How does a small protein hold on to a surface that is part oily and part charged? This site on a bacterial Dabb family protein mixes leucine, valine and aromatic rings with exposed prolines, arginines and acids. A binder has to cover the nonpolar atoms without stranding charged ones away from water.

The target sequence: MLAEIGRSRITARADPLGSPAMVRHILLLQQRPDATAEEIDACRDGLASLVGPIPGLLDCHWGANVAPVERRDGFTHGFSMDFTDRASLEAYGPHPQHRVVAAKVRATFERVVVFDFEL

The starting design, a 72-residue minibinder: QFEFTVIIERVGGRLRLRVESDEDEMTPEEYSAFVKSLPRRVRKKLKERYPDFDSNPELQRAFRNEMASYNI

Structure prediction before any mutation:
């Protein structure tokens, strides 16, 4: 085979037939100063409702920040979501049900930080 | 290419930037392309309206916050 003569081979570092890595999607959220408890609860409930309808979205965990105030950097809430793989996370973004919930989160929270990592 | 409106307002003493669009009329593919195009297109509008945008920390922060919100 001509490929073995005078050529470099690149060995795959990952098993191409193995399962894709799961992804954990983390958000830190800072509420508007005048956000109401009702608005915040609607965001929590909306995000939780996405588990089931959105393929590859495995779970959602939400909470108010319990760190000492001086360590919060102004973040009031956070959530995490686990996805089967990166492709599932990419499909989540434009998913119509996610877009409705994301609009509520944008309207209620004035600053967000995203941290995504593989498991 | 979908149109959008940039809204700038003060909320609790802080400058806030929001983008409004007909996003509910977009397919998933159209939405993804729209969101990917937003940072460039919004920045262009802001520079045209606010010549000091590049040196205005408050506008820069408001812009970054709104763009980041599309990663929720």

Every structure and outcome here is computed from models of the two proteins together, and nothing is measured. Mutations are always in the binder, and each mutant is compared with the parent sequence, meaning the best design up to that point.

What happens with Arg14 to Lys, in the second strand, and Glu23 to Gln, in a loop?

Prediction: The pair is harmless, with no real gain, so the parent sequence stays. Lysine keeps arginine's salt bridge to the target's Glu110. Neutral Gln23 gives up a salt bridge to the target's Arg106 and only grazes it, suggesting that this bridge is dispensable.

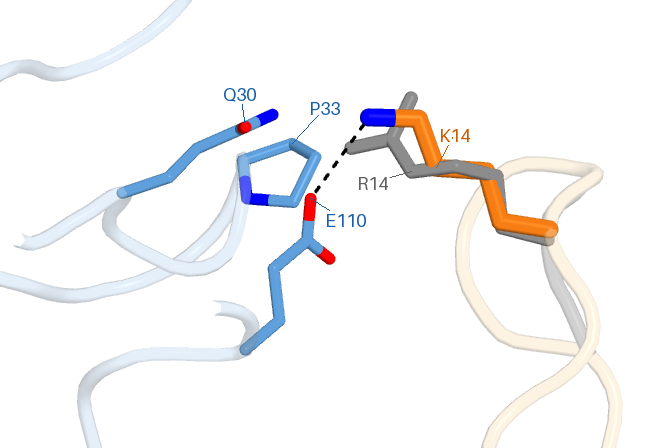
Arg14 to Lys near the target's Pro33 and Glu110, with the old side chain gray, the new one orange and target residues blue. Throughout, dashed lines are the polar contacts of just the one model drawn; a bond that most other predictions lack is treated as absent in the text.

How about Arg14 to Glu, with Tyr31 to His in the first helix and Ala68 to Glu in the second?

Prediction: This mutant scores far below the parent sequence and finds no reliable placement. In that earlier complex, Glu14 would face the like charge of the target's Glu110, and Glu68 its nonpolar Val112. Histidine would also shrink the ring lying against the target's Pro94 and Arg99. Any of these could be responsible.

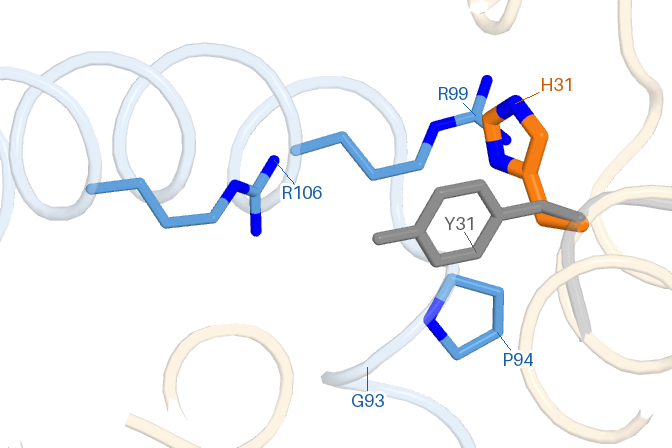
Tyr31 to His, overlaid on the earlier pose, near the target's Pro94 and Arg99.

What do Pro28 to Glu, in the first helix, and Ala68 to Ile do?

Prediction: They come out ahead and are carried forward. Proline rested against the target's Pro94, while the longer glutamate reaches Pro96 too. Isoleucine turns alanine's faint contact with the target's Val112 into proper hydrophobic packing. Both cover more surface, though their contributions cannot be separated.

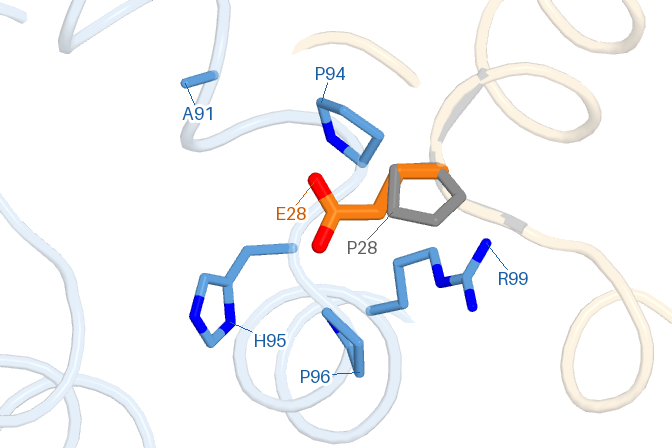
Pro28 to Glu beside the target's Pro94 and Pro96.

How does the binder respond to Arg14 to Gln, Glu28 to Phe and, in the second helix, Tyr70 to Glu?

Prediction: It is expected to bind much worse, and the mutations are dropped. With no dependable complex, only the earlier contacts offer clues. Glutamine lacks the charge to pair with the target's Glu110, phenylalanine brings a rigid ring to its prolines, and Glu70 removes the ring that lay along its Arg106.

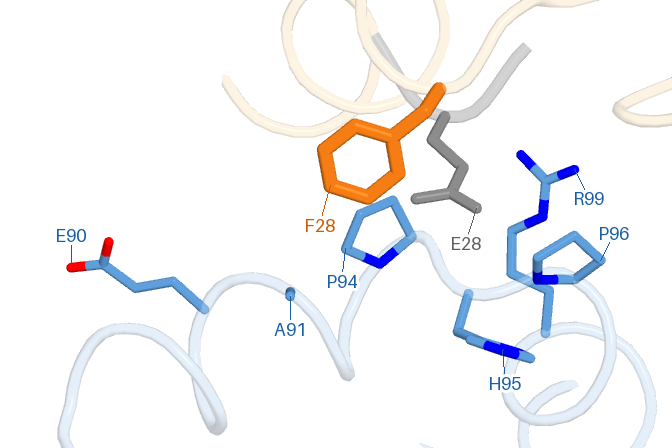
Glu28 to Phe, overlaid on the earlier pose, near the target's Pro94 and Pro96.

What of Val11 to Phe in the first strand, Arg14 to Val, and Met26 to Val in a loop?

Prediction: The mutant is far inferior by the score. Phe11 sits more snugly against the target's Pro33 and Asp34 than valine did, and position 26 keeps its backbone hydrogen bond to the target's Arg99. Val14, however, loses touch with the target, making the missing Glu110 salt bridge the likeliest cause.

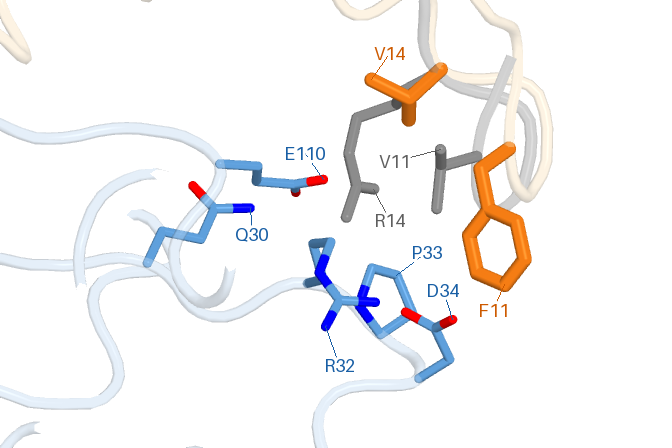
Val11 to Phe and Arg14 to Val near the target's Pro33, Asp34 and Glu110.

Where do Arg14 to His, Tyr70 to Leu and Asn71 to Asp, near the C-terminus, leave the design?

Prediction: It falls far behind, and the binder settles in a different position. Short, mostly neutral histidine loses the bridge to the target's Glu110, and leucine only brushes Arg106 where tyrosine lay against it. The binder's Asn65 also leaves the target's Arg111. A new backbone hydrogen bond between Asp71 and the target's His25 apparently cannot compensate.

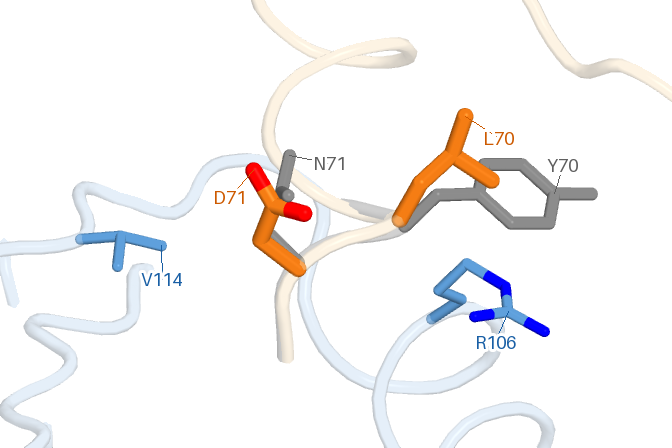
Asn71 to Asp and Tyr70 to Leu with the target's Val114 and Arg106.

What follows from Glu28 to Asp and Ile68 to Ala?

Prediction: The pair is harmful. Aspartate gains a salt bridge to the target's Arg99 and keeps Pro94, but no longer reaches Pro96. Alanine loosens the contact with the target's Val112. The lost packing seems to outweigh an ion pair that must compete with water.

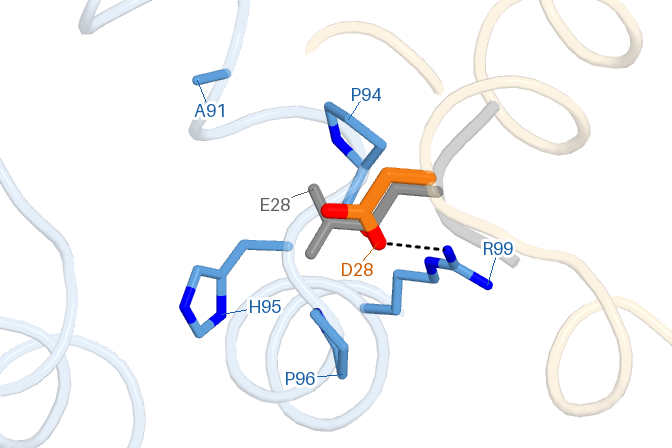
Glu28 to Asp near the target's Pro94, Pro96 and Arg99.

How do Val11 to Tyr, Tyr31 to Trp and, at the very end of the chain, Ile72 to Arg fare?

Prediction: They score far below the parent sequence, with no trustworthy binding mode. Ile72 had nestled among the target's Leu27, Phe79, Ala102, Val105 and Val112, an oily pocket that should suit a charged arginine poorly. The larger rings at 11 and 31 may add crowding.

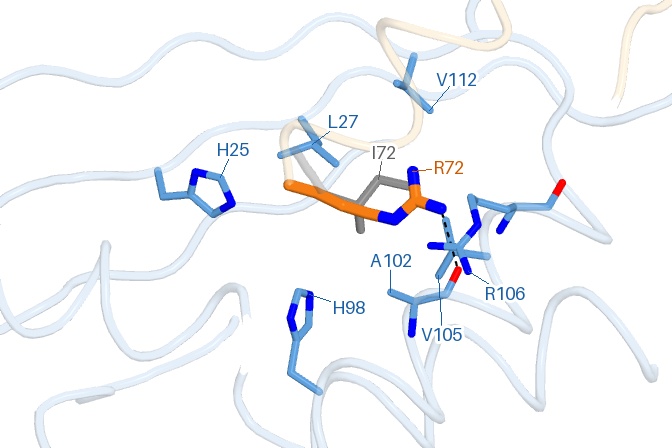
Ile72 to Arg among the target's Leu27, Ala102, Val105 and Val112.

What is the effect of Arg16 to Trp, in the second strand, with Tyr31 to Thr?

Prediction: Modelled binding is much worse. Tryptophan lies against the target's Arg106 and Ala107, removing a positive charge near its Arg32 but also a hydrogen bond to the Arg106 backbone. Threonine keeps the target's Pro94 but not Arg99. The binder moves, gaining contacts with the target's Glu90 and Pro94 while losing both salt bridges, to Glu110 and Arg106, and the hydrogen bond to Arg99.

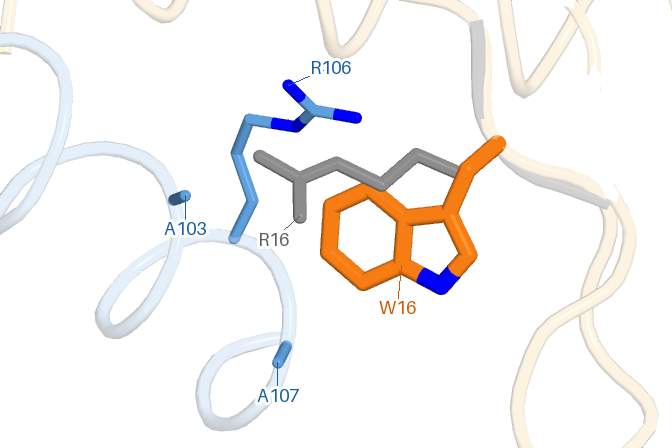
Arg16 to Trp, with the old binder overlaid on the new pose, near the target's Arg106 and Ala107.

What comes of Arg16 to His, Glu23 to Lys and Glu28 to Thr?

Prediction: The mutant trails far behind and has no convincing placement. Histidine may be too short for arginine's hydrogen bond to the target's Arg106 backbone, and threonine too short to reach its Pro96. Lys23 would replace attraction to that same arginine with repulsion.

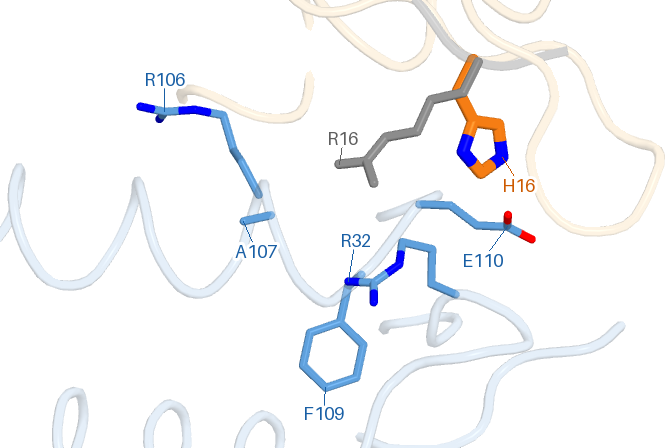
Arg16 to His, overlaid on the earlier pose, near the target's Arg32 and Arg106.

How about Gly12 to Ala, in the loop between the strands, and Asn71 to His?

Prediction: This mutant is superior by the score and becomes the parent sequence. Alanine's methyl group rests on the target's Pro33, which glycine scarcely reached. Histidine, like asparagine, only skims the target's His25, Leu27 and Val114. The visible gain is at 12, although either mutation could contribute.

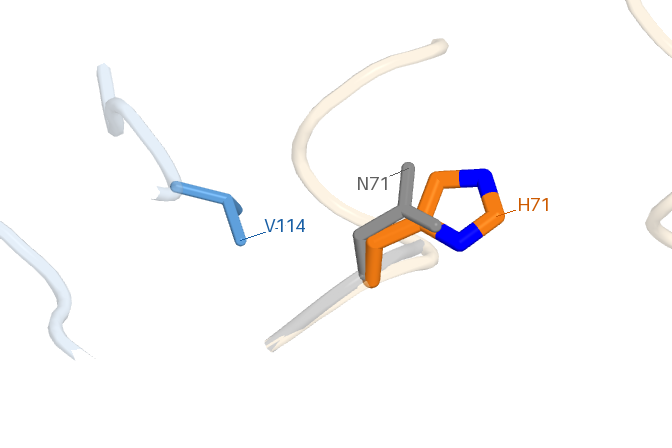
Asn71 to His beside the target's Val114.

What happens when Glu28 to Asp is paired with His71 to Met?

Prediction: The combination is strongly harmful. Aspartate again holds the target's Pro94 and loses Pro96, this time without a salt bridge. Methionine makes the same light contacts as histidine. Both Asp28 mutants hint that side-chain length matters, but the contacts hardly explain so large a drop.

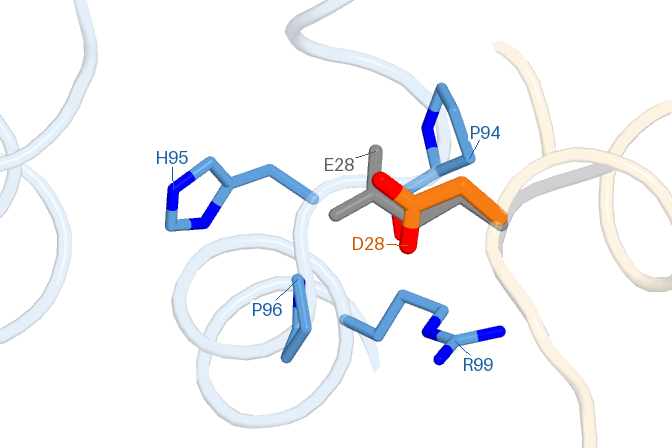
Glu28 to Asp with the target's Pro94, Pro96 and Arg99.

What do Ser32 to His in the first helix, Ile68 to Ala and Ile72 to Val give?

Prediction: They land far below the parent sequence. His32 makes firmer contact with the target's Pro94 than serine did, but Ala68 slackens its hold on Val112. Val72 keeps the backbone hydrogen bonds to the target's His25 and Tyr92 and touches Ala102, yet loses Phe79. Underfilling this hydrophobic region is a plausible cause.

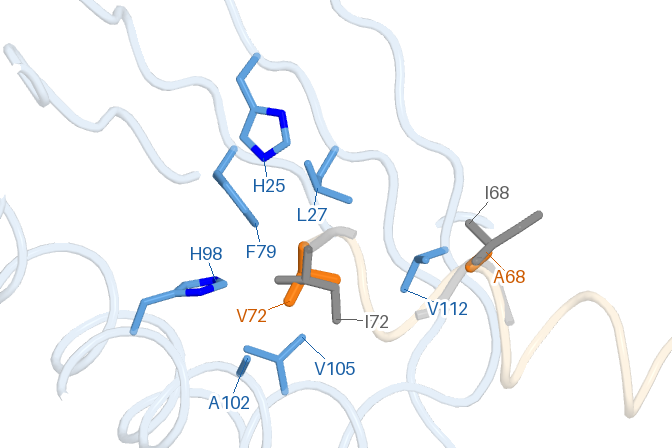
Ile72 to Val and Ile68 to Ala near the target's Leu27, Phe79 and Val112.

How does the design take Phe2 to His, near the N-terminus, and Arg43 to Met, in the first helix?

Prediction: The two are essentially neutral and are not kept. Neither position makes lasting contact with the target before or after.

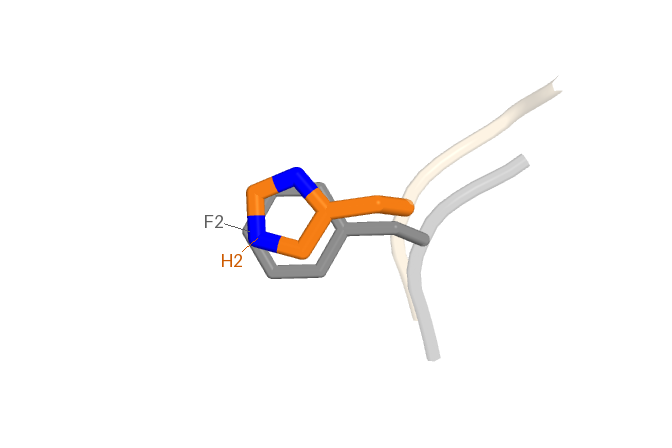
Phe2 to His, with no target residue close enough to draw.

What about Glu3 to Pro near the N-terminus, Ile8 to Val in the first strand and Ser37 to Glu in the first helix?

Prediction: The mutant comes out ahead, and all three are retained. None engages the target, so contacts cannot explain the gain. An effect on the binder's own fold is possible.

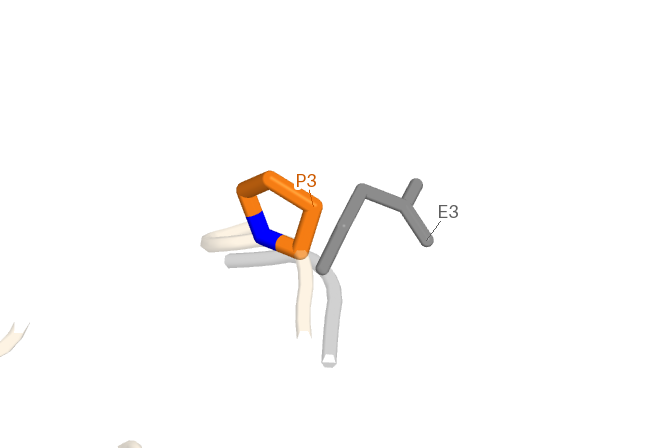
Glu3 to Pro, with no target residue in drawing range.

What results from Val42 to Ala and Lys44 to Ala in the first helix, with Glu66 to Ile in the second?

Prediction: The mutant is expected to bind better and is kept. Positions 42 and 44 stay clear of the target, though alanine generally favors helices. Glu66 hardly met the target's Arg106, whereas isoleucine presses against it, plausibly using arginine's hydrocarbon stem. The binder's Glu23 loses its salt bridge to that arginine, yet the design advances.

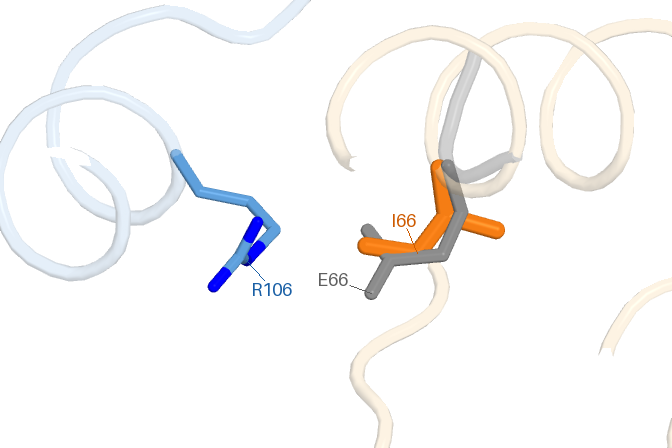
Glu66 to Ile beside the target's Arg106.

That mutant is the best overall, scoring far above the starting design with a confidently modelled interface. It carries the new binder residues Pro3, Val8, Ala12, Glu28, Glu37, Ala42, Ala44, Ile66, Ile68 and His71.

The final sequence: QFPFTVIVERVAGRLRLRVESDEDEMTEEEYSAFVKELPRRARAKLKERYPDFDSNPELQRAFRNIMISYHI

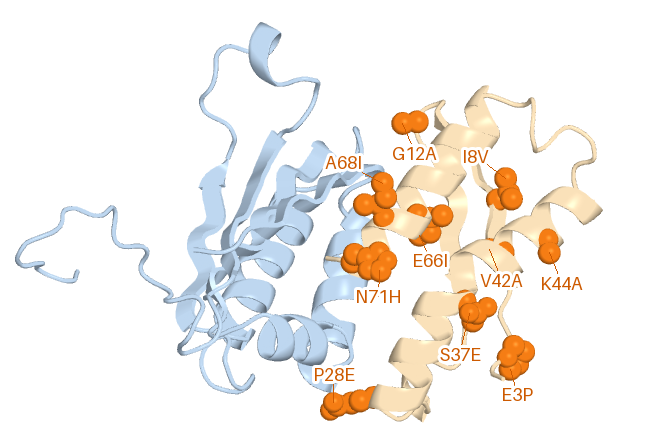
The final complex, with the target pale blue, the binder pale orange and side chains changed from the start as orange spheres.

So what does this target want? Since the mutations came in groups, single-position lessons are inferences. The predictions favor isoleucine at binder position 72, filling the pocket of the target's Leu27, Phe79, Val105 and Val112, with Ile68 also covering Val112. They favor a long, positive side chain at 14, arginine or lysine, opposite the target's Glu110, and a small Ala12 against its Pro33.

The binder's Glu28 and Tyr31 cover the target's Pro94, extending to Pro96 and Arg99 respectively, and the Met26 backbone hydrogen bonds to that arginine. The target's Arg106 is best served by packing from Ile66, Ser69 and Tyr70 plus a hydrogen bond from Arg16 to its backbone, while a salt bridge to it looks optional.

The predictions argue against removing the positive charge at 14, shortening 28 or 68, shrinking or charging 72, and replacing Arg16, Tyr31 or Tyr70.